# Designing a minibinder against a Cytobacillus DUF4367 protein

The binder covers a stretch of β-strands and the neighboring loops on a DUF4367 domain-containing protein from Cytobacillus. This surface mixes aromatic and aliphatic side chains with many acidic ones. All structures here are computed, so every effect on binding is a prediction rather than a measurement.

Target sequence: MKNKKYMVGILSCAIISGAFLGYNNSKVSGDEITPEVKQLAEAGSKPEVALKAIPDKVEKEFKLPEKLPFNEKQSESAAIAKEFGDDTYYYEQYWEKDGKYFFFNVINETPEIDNEFKEDPNFTYETVKIYNGIYATYLKGPTSEKLYWNDNGFQYMIGSNSPDGSTDFYGPEKLEETANSLKVN

Starting minibinder: MKITGMTLNLDDPPIVSIKYEDGSVVEVEIDKENAERVARIYKGEDLTKTPSKHTQIKVFQFLELI

Predicted complex (target, then binder):
Amino acid sequence: MKNKKYMVGILSCAIISGAFLGYNNSKVSGDEITPEVKQLAEAGSKPEVALKAIPDKVEKEFKLPEKLPFNEKQSESAAIAKEFGDDTYYYEQYWEKDGKYFFFNVINETPEIDNEFKEDPNFTYETVKIYNGIYATYLKGPTSEKLYWNDNGFQYMIGSNSPDGSTDFYGPEKLEETANSLKVN
Amino acid sequence: MKITGMTLNLDDPPIVSIKYEDGSVVEVEIDKENAERVARIYKGEDLTKTPSKHTQIKVFQFLELI
């Protein structure tokens, strides 16, 4: 049975990014110059559209995945961009296949990856060595998994979730393969 | 769109409120266990006020875990 709590996963990502804009109607307050373009970038669009919402000097430094742990042709996908406060830009691409979600995101901030859930029995931490000798953190939670790392002033994150409680995750080795595909061509 | 605020209300059900620069608010309903986890990310910051940018990013990232 689908449960309101578990719809917070990928739908939460779209809602959090402002894709649905809960109590806003399609016509936003009058201070926005191009509300339709902004709404498309935030509501999930093709990567090239979402990336236009990020300054060129930041966007050209992003690394993007070239390998996924599933057949991308069998999924539906979208990309979004957001800004946190001043000068902090967030880019995400996500895929849906058979009710399961996979996501990639990058932000030009490096919040400390700390151990807030180390004592929570529903979470498991593991260190994974990826490209360029970087040590990434793998975090497995009740309904999702993520691999996080910092590189050159960016924090990268890849992961998957199953909003209806499935725990059939890709695991740290498969996520490592995607992380290693982020190298610049 | 720029995120300008983030608060946690511990009522029943618990709700994370995300404010945007245009004044709109998105409310994310979470369960009690996840509300306690968000509060742990706040690390004693006032739940009724917008926390530091890094805390906001961590909460945003956590909401994808649930």
């Amino acid at each position: 049975m689908k449960n309101k709590k578990y719809m917070v996963g990928i739908l939460s990502c779209a809602i959090i990014s402002g894709a649905f804009l809960g109590y806003n109607n399609s016509k936003v307050s009058g201070d926005e110059i191009t509300p339709e373009v902004k709404q498309l970038a935030e509501a999930g669009s093709k990567p090239e559209v979402a990336l236009k919402a990020i300054p060129d000097k930041v966007e050209k430094e992003f690394k993007l995945p070239e390998k996924l742990p599933f057949n991308e042709k069998q999924s539906e996908s979208a990309a979004i961009a957001k800004e946190f406060g001043d000068d902090t830009y967030y880019y995400e691409q996500y895929w849906e296949k058979d009710g399961k979600y996979f996501f990639f995101n990058v932000i030009n901030e490096t919040p400390e990856i700390d151990n807030e859930f180390k004592e929570d029995p529903n979470f498991t931490y593991e260190t994974v060595k990826i490209y360029n000798g970087i040590y990434a953190t793998y975090l497995k939670g009740p309904t999702s998994e993520k691999l996080y790392w910092n590189d050159n002033g960016f924090q990268y994150m890849i992961g998957s979730n199953s909003p209806d409680g499935s725990t059939d995750f890709y695991g740290p080795e498969k996520l490592e393969e995607t992380a290693n595909s982020l190298k610049v061509n | 769109m720029k995120i300008t605020g983030m608060t946690l209300n511990l009522d029943d059900p618990p709700i994370v409120s995300i404010k945007y620069e245009d004044g709109s608010v998105v409310e994310v309903e979470i369960d009690k266990e996840n509300a306690e986890r968000v509060a742990r990310i706040y690390k004693g910051e006032d739940l009724t006020k917008t926390p530091s940018k890094h805390t906001q990013i961590k909460v945003f990232q956590f909401l994808e875990l649930i």

Each step makes one or more replacements in the binder and compares the variant with the baseline, the best design up to that point.

## Step 1: What does R40N do in the first helix?

Result: The replacement is predicted to diminish binding. Binder R40 lies against the target's E116 and forms a salt bridge with its D120, while the shorter, uncharged asparagine makes no lasting contact. Binder K43 also loses its salt bridges to target D114 and E116. This acidic loop seems to favor long, positive side chains.

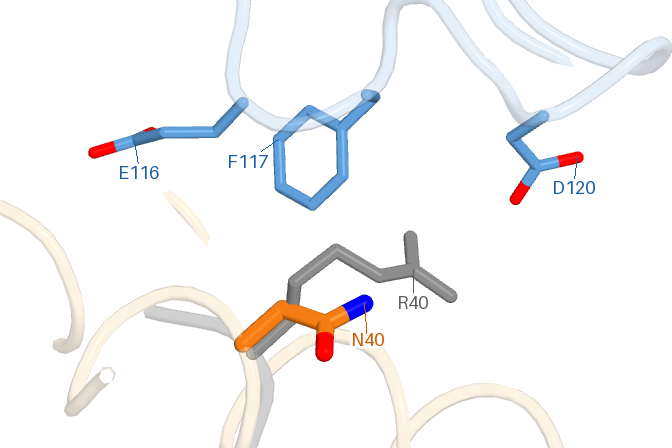
R40N near target E116, F117 and D120, with the old side chain gray, the new one orange and target residues blue. In every panel, a dashed line is a polar contact in that particular model; the text follows the consensus of the predictions, so the two can differ.

## Step 2: How does Y20W fare in the second strand?

Result: The variant scores below the baseline. Binder Y20 hydrogen-bonds to the backbone of target I16 and rests against target K82. Tryptophan trades both for packing on the target's I15 and G18, which apparently does not compensate.

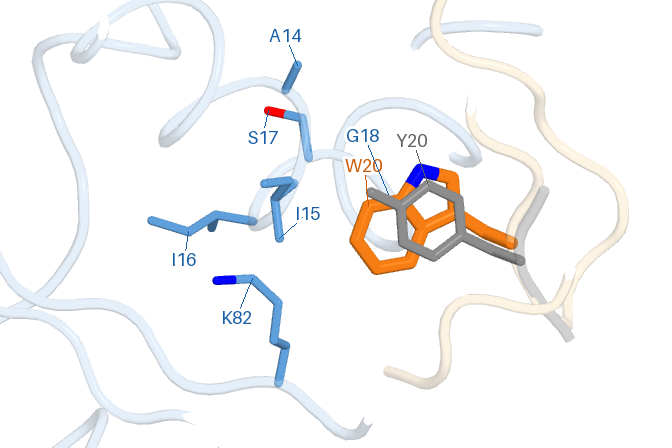
Y20W with target residues A14 through G18 and K82.

## Step 3: What follows from E29N in the third strand?

Result: The change is predicted to be neutral, and the baseline stays. Binder E29 only grazes target V8, and asparagine has no consistent partner, so there is probably little to lose here.

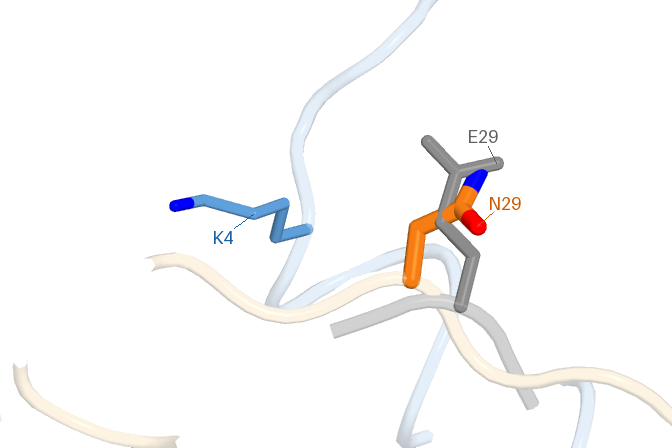
E29N shown with target K4.

## Step 4: How does I3M+K58R+L63R compare?

Result: This variant is expected to be a weaker binder. In the first strand, binder I3 pairs its backbone with target E83 and G85 and packs on F84. Methionine keeps none of this, the pose shifts, and neighboring binder K2 loses its contacts too.

In the second helix, R58 keeps the salt bridge to target E116 but not to D114, while R63 gains bonds to target Y90 and E92. The lost strand pairing may outweigh that gain, though the three effects cannot be separated.

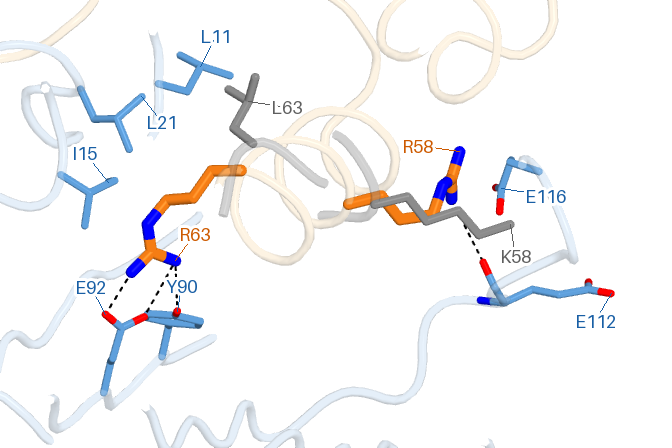
K58R and L63R with target residues including Y90, E92, E112 and E116.

## Step 5: What happens with M1Y+K58N+L63F?

Result: The combination scores far below the baseline. No reliable pose emerges, so its contacts are unknown. In the baseline, binder M1 contacts target E42, L63 skims target G9 and S12, and K58 forms salt bridges with target D114 and E116. Asparagine cannot supply that charge, but any of the replacements could contribute.

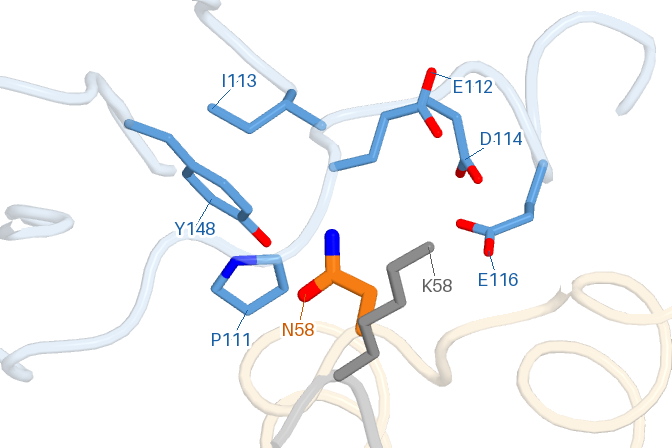
K58N, with the variant laid onto the earlier design's pose, near target P111 through D114 and E116.

## Step 6: What is the effect of Y20F+K53R+F62L?

Result: The set is predicted to be deleterious. Lacking the hydroxyl, binder F20 loses the hydrogen bond to target I16, and it no longer meets target K82. In the second helix, R53 preserves lysine's contacts with target D86, T88 and E109, and L62 still packs on target F117. Elsewhere, binder I41 loses F117 and K43 loses its bridge to target D114. No single cause can be assigned.

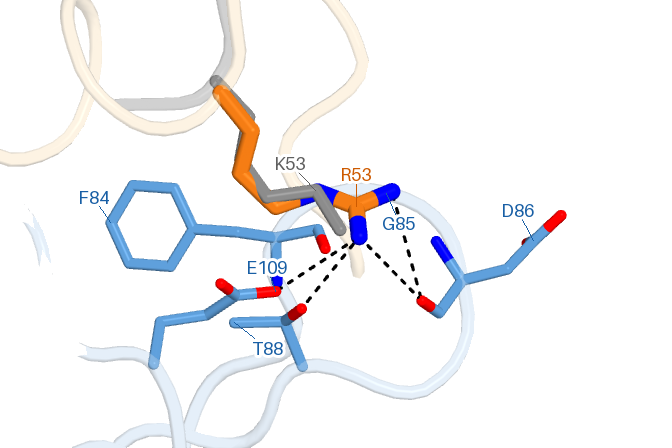
K53R beside target F84, G85, D86, T88 and E109.

## Step 7: Where does E21D+D22T+L65M land?

Result: It scores about level with the baseline and is not carried forward. Binder loop positions 21 and 22 make little or no contact before or after. At the end of the second helix, M65 keeps leucine's contacts with target S144 and K146 and adds L139 in a shifted pose. Either hydrophobic side chain seems acceptable there.

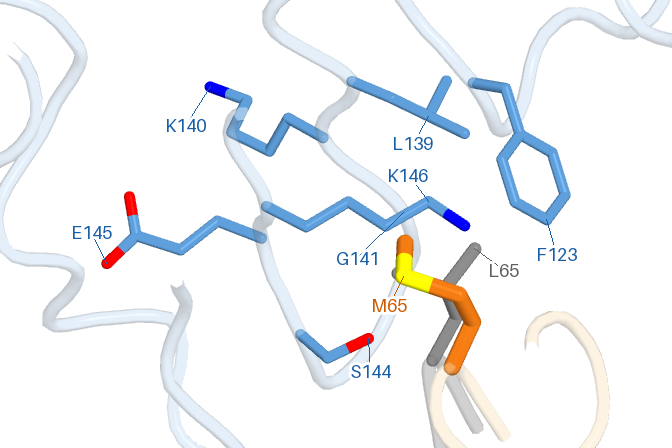
L65M among target residues including L139, S144 and K146.

## Step 8: What does Y20Q do in the second strand?

Result: Binding is predicted to be essentially unchanged, so tyrosine stays. Glutamine gives up the bond to target I16 but hydrogen-bonds to target K82. The ring thus appears dispensable. Contact with K82, which both tryptophan and phenylalanine lack, may matter more.

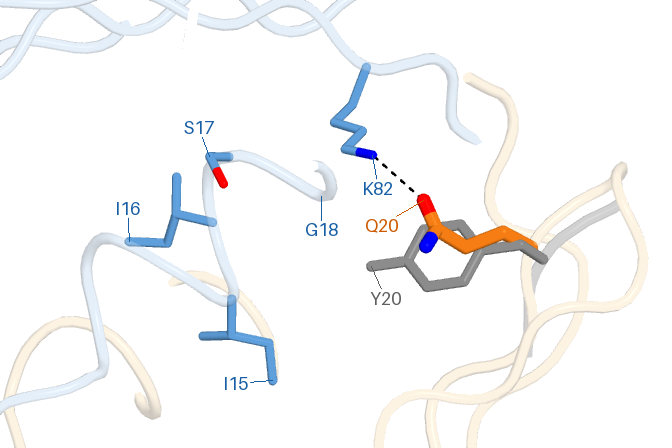
Y20Q with target I15 through G18 and K82.

## Step 9: How does R40Y fare in the first helix?

Result: Tyrosine is expected to make a weaker binder. It still packs on target E116 but cannot form arginine's salt bridge to D120. The pose shifts, and binder R37 and I41 lose target F123 and F117, respectively. Together with R40N, this suggests that bulk cannot stand in for positive charge here.

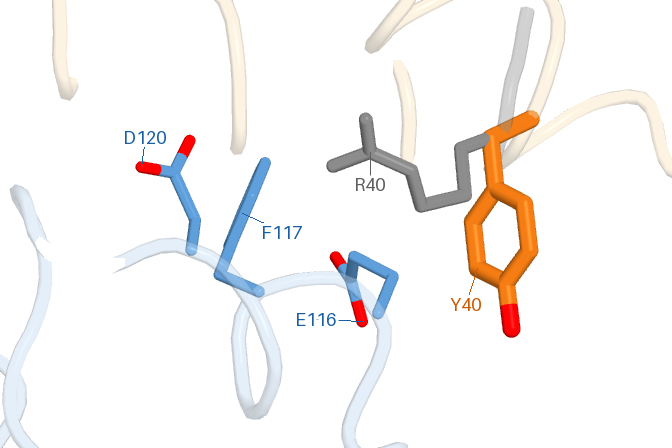
R40Y near target E116, F117 and D120.

## Step 10: What comes of R37A+Q56E+L63F?

Result: The trio is predicted to diminish binding sharply. In the first helix, binder R37 packs on target F117 and F123 and pairs with D120, whereas alanine retains only F117. Position 56 still just brushes target F84, and F63 settles against target L11 and I15 as the pose shifts. Losing arginine's reach and charge is a plausible cause, although L63F also appears in step 5, and neither replacement is tested alone.

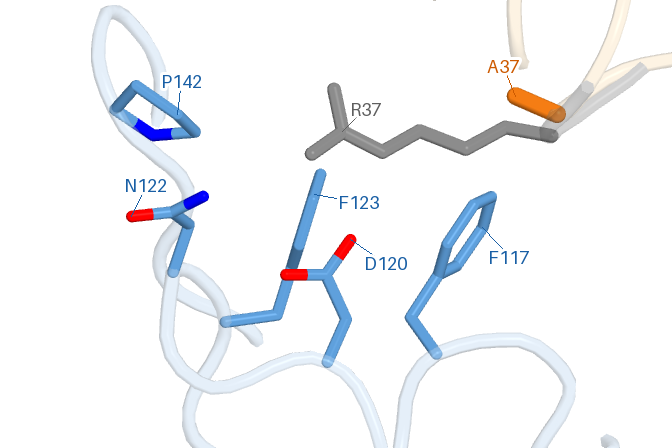
R37A with target F117, D120, N122, F123 and P142.

## Step 11: How does V26E+Q56M+E64R compare?

Result: The variant scores above the baseline and replaces it, carrying all three replacements forward. In the second helix, binder E64 hydrogen-bonds to target Y90 and N105 but sits close to the like-charged E92. Arginine gives up those bonds and forms a salt bridge with E92.

Binder M56 packs on target F84, which glutamine hardly reaches, while position 26 in the third strand stays marginal. The pose also shifts. Charge matching and added hydrophobic packing are both reasonable explanations, but neither is isolated.

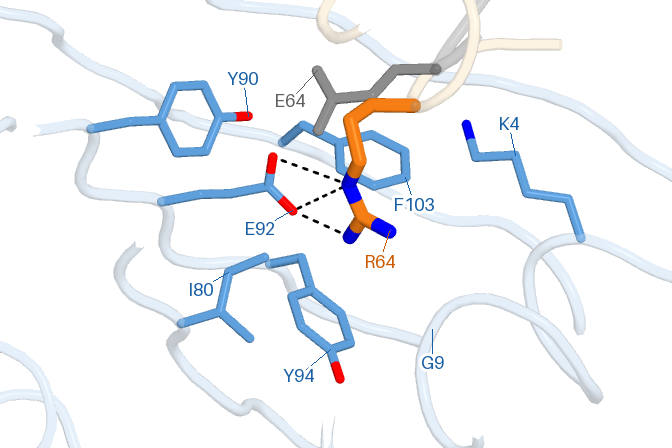
E64R with target residues including Y90, E92, Y94 and F103.

## Step 12: What does L63W do in the second helix?

Result: The replacement is predicted to be deleterious. Binder L63 has no persistent contact in the new baseline. Tryptophan reaches target L11 and S12, but binder M56 loses its packing on target F84. Every variant with a larger residue at 63 has scored lower, hinting that bulk here disturbs the fit, though only this step tests it alone.

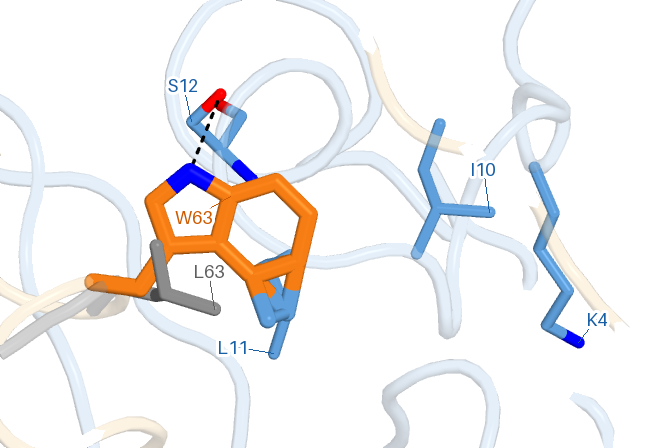
L63W near target K4, I10, L11 and S12.

## Step 13: What follows from R64H in the second helix?

Result: The histidine variant scores below the baseline. Shorter and mostly uncharged, it turns the salt bridge with target E92 into a hydrogen bond. It adds contacts with target F103 and N161, but the pose shifts and binder F60 loses target K82. The comparison suggests that a full positive charge suits the spot facing E92.

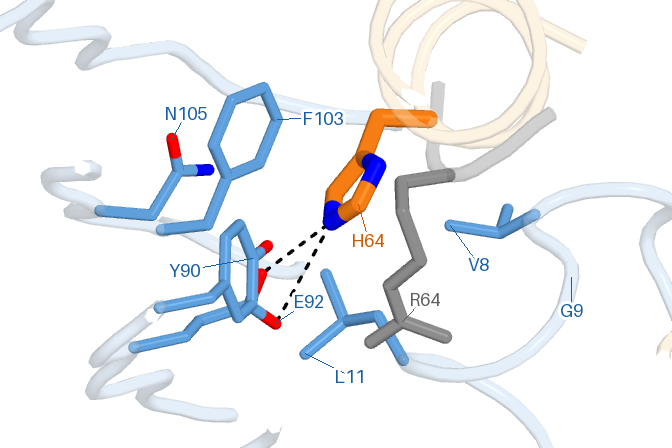
R64H with target residues including Y90, E92, F103 and N105.

## Step 14: What is the effect of E26K in the third strand?

Result: The charge reversal is predicted to be neutral, and glutamate stays. Binder E26 makes only glancing contact with target V8. In a shifted pose, lysine packs on target L40 and hydrogen-bonds to the backbone of A41. These contacts bring no evident gain, so charge at 26 seems unimportant.

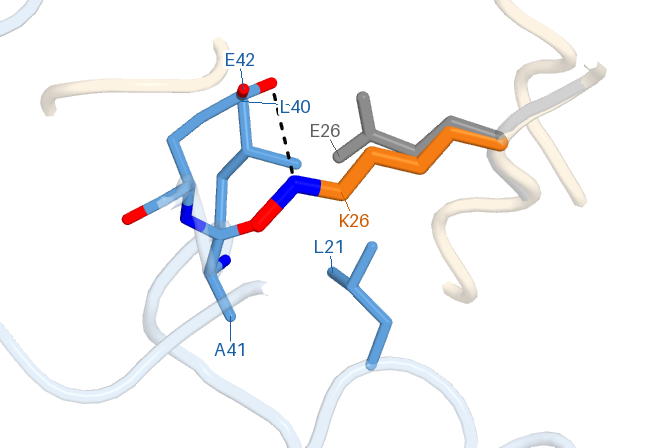
E26K, with the old binder laid onto the new pose, near target L21, L40, A41 and E42.

## Step 15: How does Q61R fare in the second helix?

Result: Arginine is predicted to boost binding, and the variant becomes the baseline. Binder Q61 hydrogen-bonds to target Q155. Arginine keeps that bond, adds others to target N105 and the Q155 backbone, and packs on target M157. Its longer chain and multiple hydrogen-bond donors probably let it span these neighboring strands.

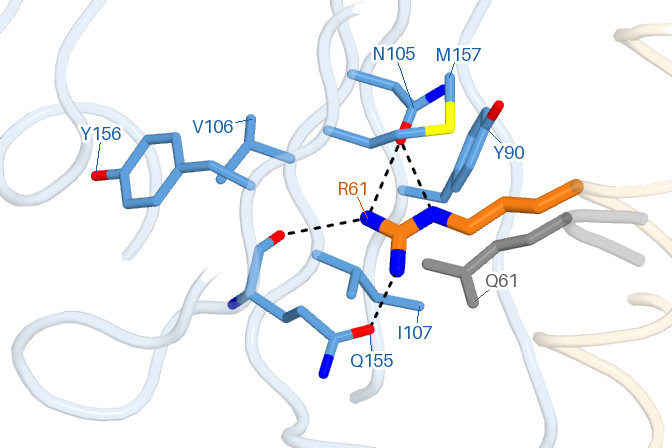
Q61R with target residues including N105, Q155 and M157.

## What does this target want from a binder?

The best design carries V26E+Q56M+Q61R+E64R. It has a confidently modeled interface and is expected to be a much stronger binder than the starting design.

Final sequence: MKITGMTLNLDDPPIVSIKYEDGSVEEVEIDKENAERVARIYKGEDLTKTPSKHTMIKVFRFLRLI

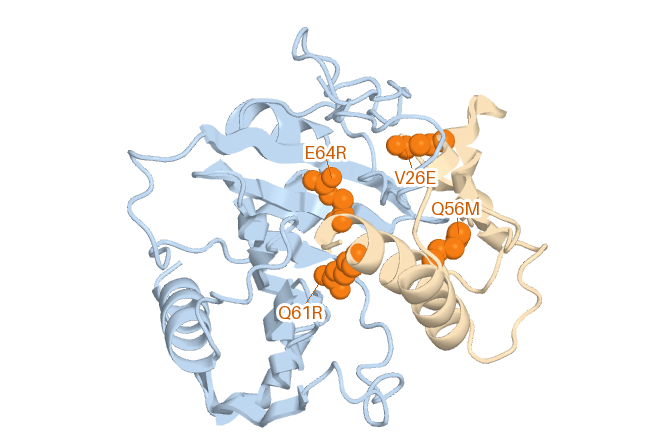
The whole final complex, with the target pale blue, the binder pale orange and side chains that differ from the start as orange spheres.

The predictions favor a second helix that lays hydrophobic side chains across the target's strands. Binder M56, I57 and F60 gather around target F84, while L65 meets target F103 and M157. Alongside them, the binder's first residues pair backbone to backbone with target E83, and I3 packs on F84.

Around this core, the models favor long, positive side chains. Binder R37 and R40 pair with target D120 and, with I41, cover F117. Binder K43 and K58 engage target D114, K53 engages E109, and R64 engages E92. Binder R61 contributes hydrogen bonds to target N105 and Q155.

The predictions argue against removing the positive charge at binder positions 40 and 64, and against tryptophan at 20 or 63. Less certainly, because these changes come in combinations, they disfavor shortening R37 or K58 and disturbing I3. Binder positions 21, 22, 26 and 29 appear tolerant of the replacements tried.